Mutating a minibinder against the cold shock-like protein CspE

The starting design was a helical minibinder of 64 residues, modelled with its first and third helices against the cold shock-like protein CspE from Alphaproteobacteria.

Target sequence: MPIWGEGPTSMSDTSEVNSEEGVRTSAVVKWFNPIKGYGFVQPDDETGDAFVHVSVLEAAGHRDLPDGAIVDCEISDGAKGPTVTTIFSVTEPEGGSELAEQAEPDGPLIEGVVKFFDPNKGYGFIVPDDGGPDIFISGRVVASGGLRSLEPETKVKVGTQKGDKGPLAVVVELI

Starting binder sequence: SEREIFMKLGDELERLIKEGKIEEAERRVNEFGKKYAKLGRPEYYPNARAMFYFWLEYYKKLQQ

This is the structural model for those sequences.
Amino acid sequence: MPIWGEGPTSMSDTSEVNSEEGVRTSAVVKWFNPIKGYGFVQPDDETGDAFVHVSVLEAAGHRDLPDGAIVDCEISDGAKGPTVTTIFSVTEPEGGSELAEQAEPDGPLIEGVVKFFDPNKGYGFIVPDDGGPDIFISGRVVASGGLRSLEPETKVKVGTQKGDKGPLAVVVELI
Amino acid sequence: SEREIFMKLGDELERLIKEGKIEEAERRVNEFGKKYAKLGRPEYYPNARAMFYFWLEYYKKLQQ
Repeated sequence: MPIWGEGPTSMSDTSEVNSEEGVRTSAVVKWFNPIKGYGFVQPDDETGDAFVHVSVLEAAGHRDLPDGAIVDCEISDGAKGPTVTTIFSVTEPEGGSELAEQAEPDGPLIEGVVKFFDPNKGYGFIVPDDGGPDIFISGRVVASGGLRSLEPETKVKVGTQKGDKGPLAVVVELI
Repeated sequence: SEREIFMKLGDELERLIKEGKIEEAERRVNEFGKKYAKLGRPEYYPNARAMFYFWLEYYKKLQQ
């Protein structure tokens, strides 16, 4: 059975262009939701925004796309709508990578236990071991920690900041 | 905002397709496309279609 694949042919010295619809282009990330696993990019040639799914990112070694990043990619414009089919590289926006790594907690990491995390709603709460108020955690923070989910009762370390409605997690690690 | 518009649509399409309501999800995409074409954004339709087919294939594979 044929597998969806851009796999090499048996002829190494000739690349057949399989993508009658695929176009190699440079695109700017408009937005990407790492919990839902999709977003949109805008090609530099203004041919129309294209849908991007996290599976294409993972094949290229990425889990998230910061807004404004530049992707070197292939886009299919077939009957199913413009879709990124391959990513060759991702270039972070100037200064963007520092923001992704610069969520500084107000103090030392504290231990806690996951109360819940809902990937569809994109948030959850952590109960700190020291009896303080529940700590809000967003899906972007979970994804930044290299995680796809947090199961209830999982032990974690979190860095927090004071938020308008209580403590906010800015970093999370499994213990 | 455009992000909020598409995330709301994505949630609706995922829910409908997960529940097996494929025809209803397709109607929702078509209604979305017509609405935004009237508002000067006809390009939203092909983007909504891409989102629809992604969720359709995703849940079709999970049923295997």

The binder lay across exposed aromatic side chains on the target's strands. From helix 1, Arg3, Phe6 and Met7 gathered around the target's Trp31, while Glu2, Arg3 and Asp11 formed salt bridges with the target's Lys30, Asp67 and Lys36, respectively. Helix 3 covered the target's Tyr38, Phe40, Phe51 and His53 and ran beside its loop from Ala79 to Pro82. All structures and outcomes described here were computed, not measured.

The first candidate was Glu4Tyr, and the prediction, in short, was no change in binding. Neither glutamate nor tyrosine at this helix 1 position made lasting contact with the target, so the new ring presumably had no partner. Glu4 was retained.

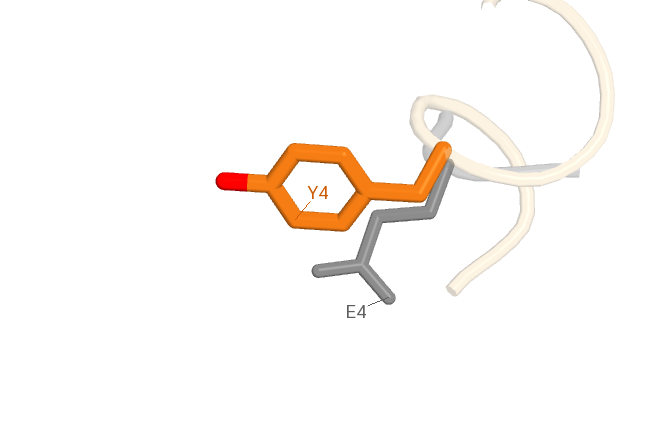
Glu4Tyr, with the old side chain in gray and the new in orange; target residues, blue in these close-ups, are too distant to appear here. Throughout, dashed lines are the polar contacts of just the one model drawn; the text counts only contacts that most of the models share.

With Asn47His in helix 3, the modelled interface bound far worse. Histidine preserved asparagine's contact with the target's Phe40 and its hydrogen bond to the backbone of the target's Asp49. However, the binder's Ala50 and Met51 lost the target's Gly81 and Phe40, respectively, and a new salt bridge from binder Glu14 to target Arg148 did not compensate. The bulkier ring may have displaced the helix. Asn47 stayed.

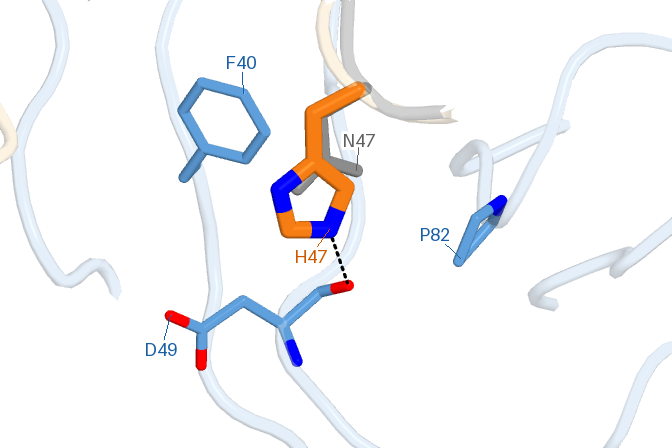
Asn47His near target Phe40, Asp49 and Pro82, with the old binder laid onto the new pose.

The Phe54Ile variant, set against the best design so far, was predicted to be a weaker binder. Like phenylalanine, isoleucine lay against the target's Phe51 and His53 from helix 3, and it also reached the target's Thr83. The contacts did not explain the decline, and the mutation was dropped.

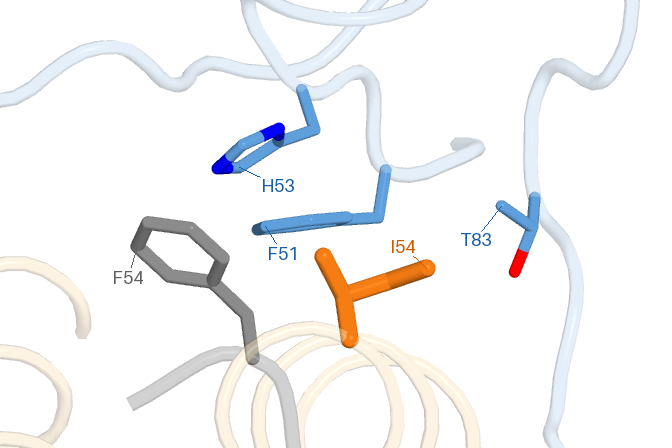
Phe54Ile beside target Phe51, His53 and Thr83.

Pro46Ile was expected to show much weaker binding. Proline in helix 3 had rested on the target's Pro82, which isoleucine only grazed. The binder's Ala50 lost its backbone hydrogen bond to target Lys80, and its Phe6 left target Phe40. Binder Asn47 hydrogen-bonded to target Asp49 in a different way, and binder Phe54 reached target Tyr38. Proline's rigid ring may have helped position the helix against the loop, and it was kept.

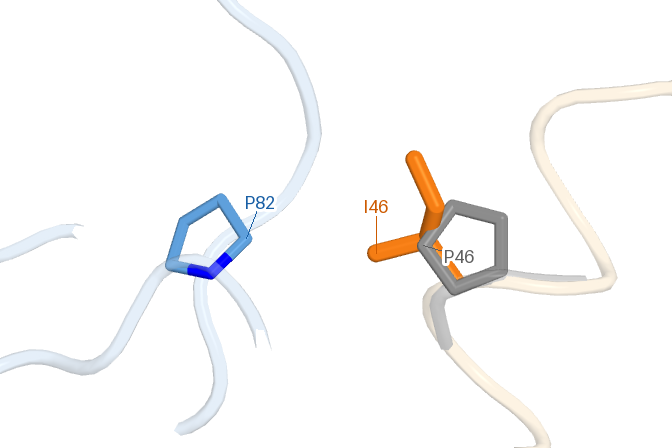
Pro46Ile and target Pro82, with the old binder laid onto the new pose.

According to the prediction, the binder with Trp55Phe should bind the target more avidly. Tryptophan in helix 3 had touched only the target's Tyr38, whereas phenylalanine met its Phe51 as well. The binder's Tyr58 also settled against target His53, although binder Asn47 lost its hydrogen bond to the backbone of target Asp49. The smaller ring probably fitted more closely among the target's aromatics. This candidate became the best design so far.

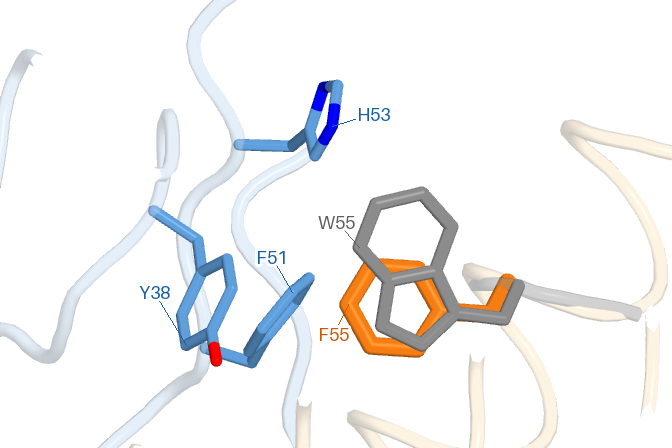
Trp55Phe among target Tyr38, Phe51 and His53, with the old binder laid onto the new pose.

Adding Phe54Thr was predicted to improve recognition of the target. Threonine maintained the contacts with the target's Phe51 and His53, while the binder's Ala50 and Phe55 picked up those same residues, respectively. Binder Met51 left target Phe40, and binder Arg41 moved away from the like charge of target Lys30. A small, partly polar side chain may have suited the spot beside the histidine and let its neighbors approach. Shrinkage alone was a doubtful explanation, since isoleucine had fared worse, though it was tried with Trp55 still present. Thr54 was carried forward with Phe55 in the new best design so far.

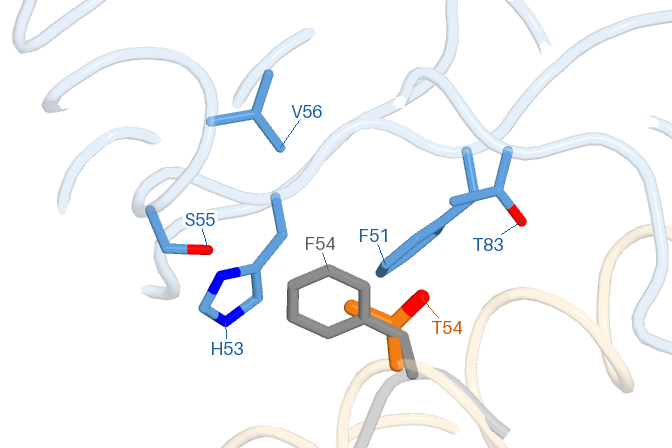
Phe54Thr with target Phe51, His53, Ser55, Val56 and Thr83.

For Phe6Trp, the short version was that binding would likely not change. Either ring in helix 1 lay against the target's Trp31 and Phe40. The binder's Met7 gained target Tyr38 and Asn120, while its Arg41 again approached target Lys30. The site seemed to accept a larger aromatic without rewarding it, and Phe6 remained.

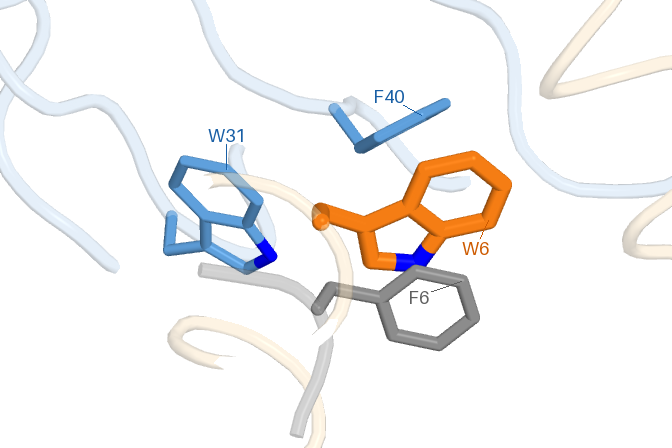
Phe6Trp against target Trp31 and Phe40.

The computed interface of the Leu56Arg variant bound no differently. Neither side chain at this helix 3 position engaged the target consistently, so the added charge apparently went unused. The binder's Met7 touched target Asn120, to no evident benefit, and the mutation was not adopted.

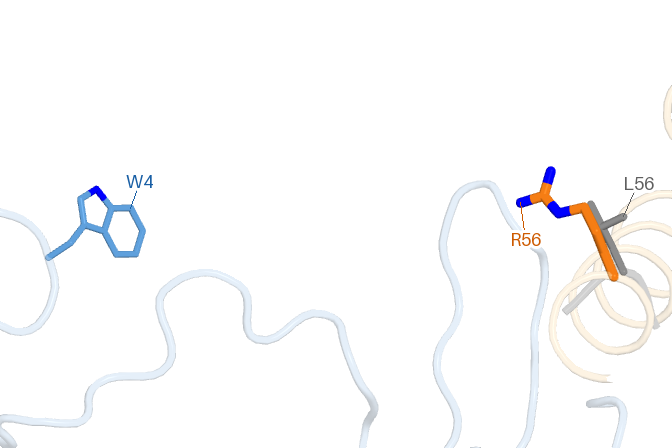
Leu56Arg and target Trp4.

Compared with the best design so far, Met51Leu was modelled as a weaker binder. Leucine in helix 3 still touched the target's Tyr38 and Phe51, but the binder's Phe55 lost target Phe51. New contacts from binder Phe6 and Met7 to target Tyr38, including a backbone hydrogen bond from Phe6, did not make up for the change. Flexible, unbranched methionine probably fitted between the rings in a way leucine could not, and it stayed.

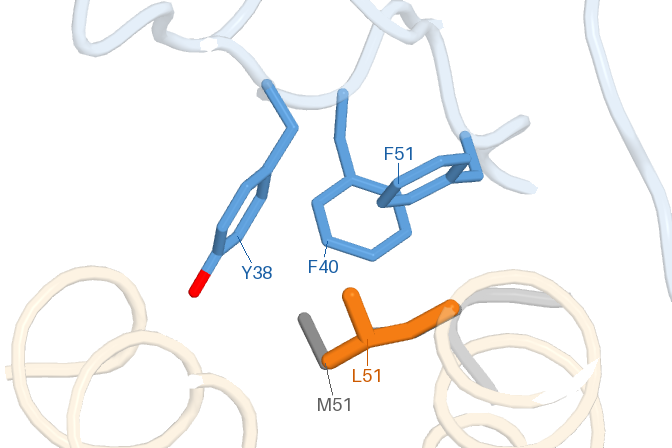
Met51Leu with target Tyr38, Phe40 and Phe51.

Ala50Gln was expected to bind far more weakly. Alanine in helix 3 had sat against the target's Phe51 and Gly81, with a backbone hydrogen bond to its Lys80. Glutamine kept these, and its side chain also met target Lys80 and Thr83, while helix 1 gained contacts with target Tyr38 and Asn120. Yet the binder's Phe55 lost both target Phe51 and His53, suggesting that the longer side chain wedged helix 3 away from the aromatic surface. It was discarded.

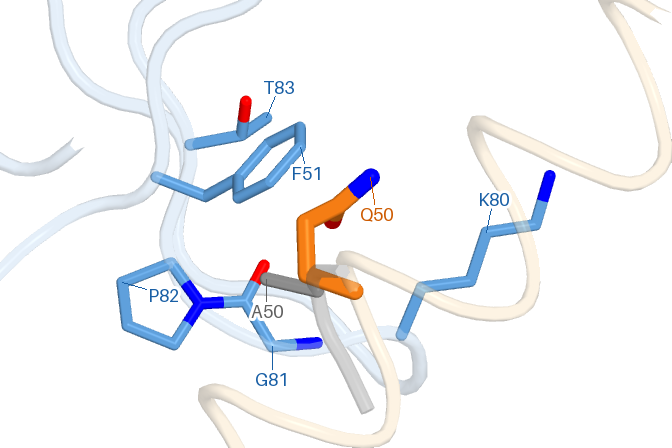
Ala50Gln among target Phe51, Lys80, Gly81, Pro82 and Thr83.

The binder with Arg3Lys was predicted to bind as avidly as the best design so far. Lysine in helix 1 still lay along the target's Trp31 but gave up arginine's salt bridge with target Asp67. That charge pair therefore seemed to contribute little, as is common for exposed salt bridges. Arg3 was left in place.

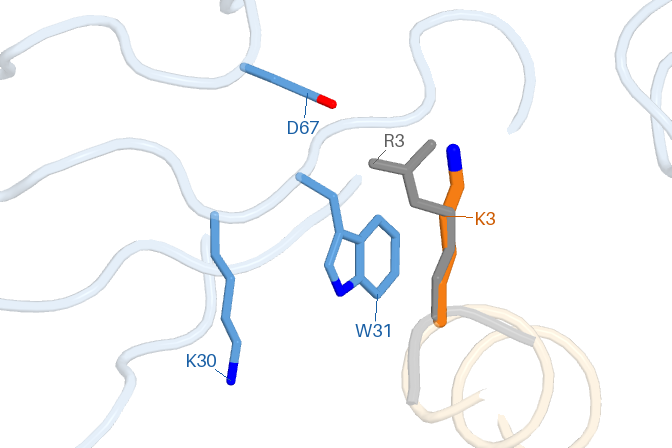
Arg3Lys near target Lys30, Trp31 and Asp67.

With Ala50Met, predicted recognition of the target deteriorated sharply. The variant could not be placed on the target reliably, so there were no trustworthy contacts to compare with alanine's. Since polar glutamine and nonpolar methionine both fared badly, the likely problem was a lack of room between the target's Phe51 and Gly81. Ala50 was retained.

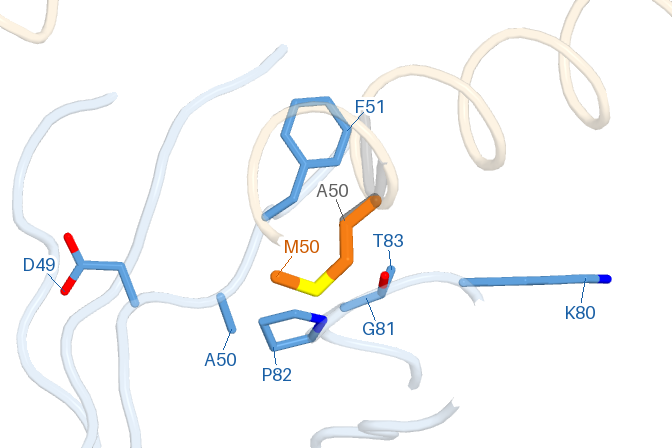
Ala50Met laid onto the earlier design's pose, with target Asp49, Ala50, Phe51, Lys80, Gly81, Pro82 and Thr83.

The forecast for Gly10Ile, in brief, was much worse binding. Glycine in helix 1 had only brushed the target's Tyr38, and isoleucine pressed against it. The binder's Phe6, Ala50 and Met51 then lost target Trp31, Phe51 and Tyr38, respectively, although binder Met51 gained target Phe40 and binder Met7 gained target Asn120. The added bulk appeared to take up space that the tyrosine needed, disturbing the fit of both helices. Gly10 stayed.

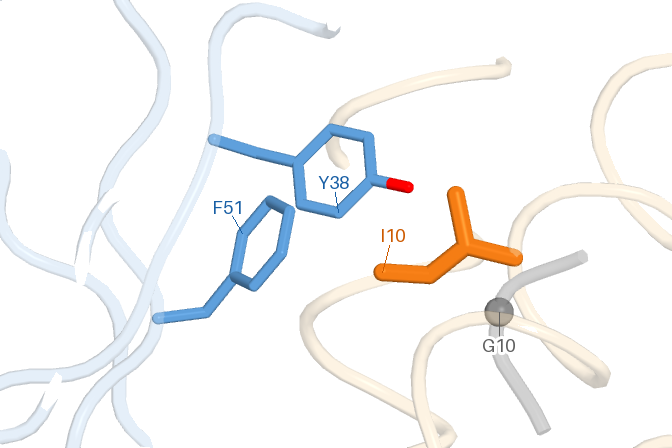
Gly10Ile beside target Tyr38 and Phe51.

The Asn47Ser interface bound about as well in the model. Asparagine had already lost its hydrogen bond to target Asp49, and serine preserved the remaining contact with target Phe40. Binder Met7 added target Tyr38 and Asn120. Taken with the earlier histidine result, this suggested that the position tolerated a smaller side chain more readily than a larger one. The mutation was not carried forward.

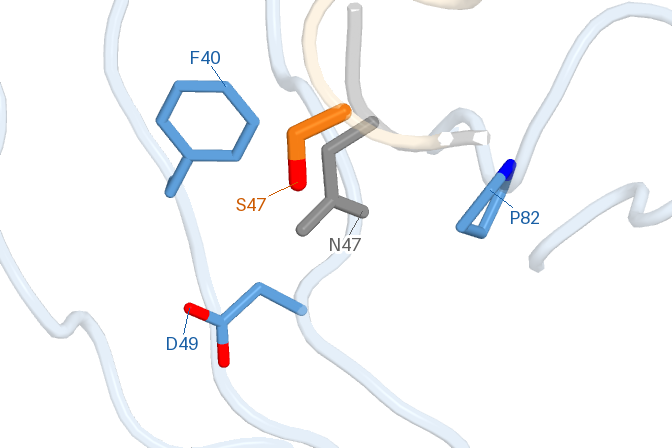
Asn47Ser near target Phe40, Asp49 and Pro82.

The Leu56Ile variant was predicted to be a binder equivalent to the best design so far. Isoleucine, like leucine, had no persistent contact with the target, so the change in branching presumably went unnoticed at the interface. Leu56 was kept.

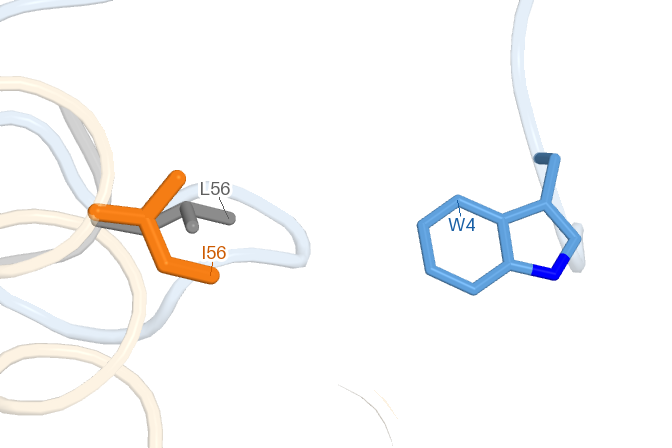
Leu56Ile and target Trp4.

Arg49Lys was expected to show binding on par with the best design so far. From helix 3, lysine donated a hydrogen bond to the backbone of the target's Ala79, just as arginine had, and binder Met7 touched target Asn120. Either long, basic side chain seemed able to serve, and Arg49 remained.

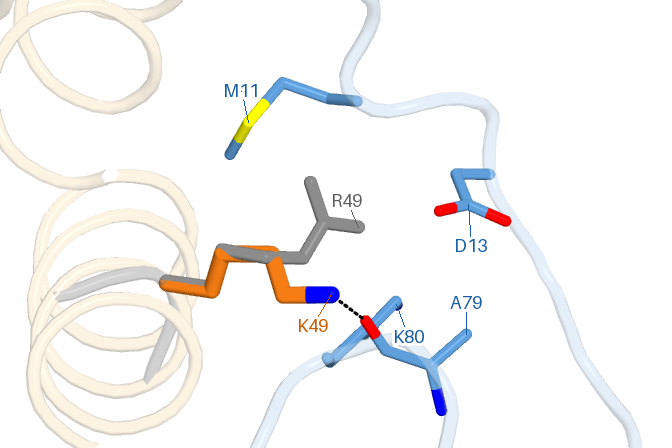
Arg49Lys with target Met11, Asp13, Ala79 and Lys80, the old binder laid onto the new pose.

By prediction, the binder with Leu56Lys should hold the target about as avidly as before. Lysine found no regular partner on the target either. In helix 1, Met7 gained target Tyr38 and Asn120 while Phe6 lost target Trp31, with no apparent net effect. The mutation was set aside.

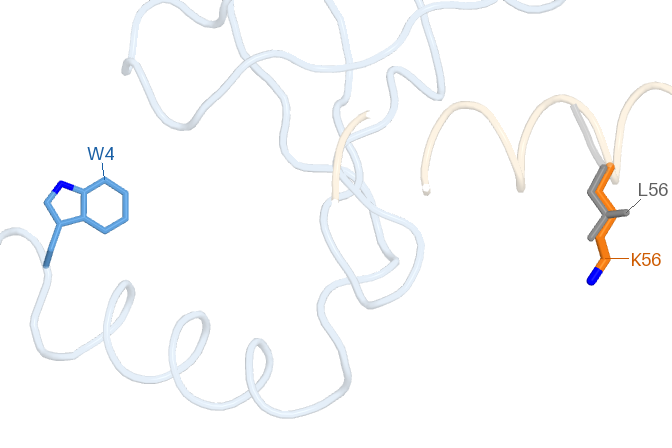
Leu56Lys and target Trp4.

With Asp11Asn, computed recognition continued essentially unaltered. The salt bridge from helix 1 to the target's Lys36 gave way to hydrogen bonds with target Lys36 and Asn120, and binder Met7 also touched that asparagine. Neutral polar contacts apparently substituted for the charge pair. Asp11 was retained.

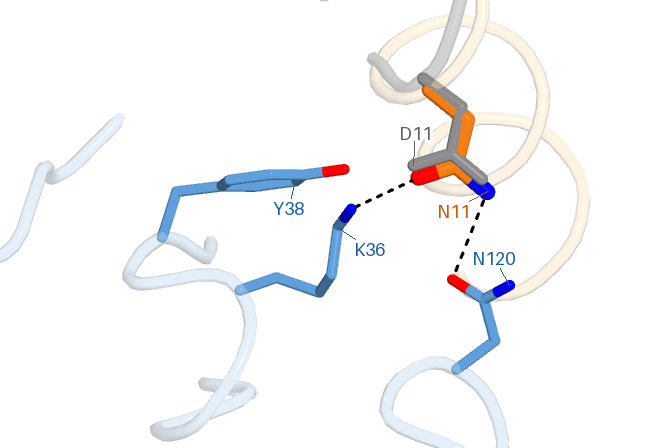
Asp11Asn with target Lys36, Tyr38 and Asn120.

The best design overall carried Trp55Phe and Phe54Thr. It was predicted to bind far better than the starting design, and its interface was modelled with confidence.

Final binder sequence: SEREIFMKLGDELERLIKEGKIEEAERRVNEFGKKYAKLGRPEYYPNARAMFYTFLEYYKKLQQ

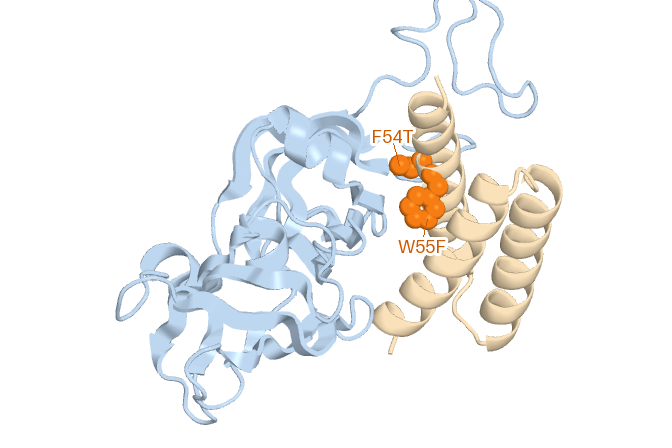
The whole final complex, with the target in pale blue, the binder in pale orange and the side chains that differ from the start as orange spheres.

Overall, the predictions favored a close fit over the target's aromatic surface, with helix 3 at its center. They favored binder Met51 over leucine against target Tyr38 and Phe51, and Phe55 over tryptophan against those rings and His53. A small, polar Thr54 suited the spot beside target Phe51 and His53, and binder Tyr58 extended the contact to target His53 and Ser55. In helix 1, either phenylalanine or tryptophan at position 6 covered target Trp31 and Phe40, with Met7 alongside.

The predictions also favored keeping the binder compact where it came closest to the target: Gly10 by target Tyr38, Ala50 by target Phe51 and Gly81, Pro46 near the target's loop, and asparagine or serine at position 47 by target Phe40. Added bulk at these positions was the main thing to avoid, even when the new side chain made extra contacts. At the edges, the binder could use arginine or lysine at positions 3 and 49 and aspartate or asparagine at position 11, while the changes tried at positions 4 and 56 made no appreciable difference to predicted binding.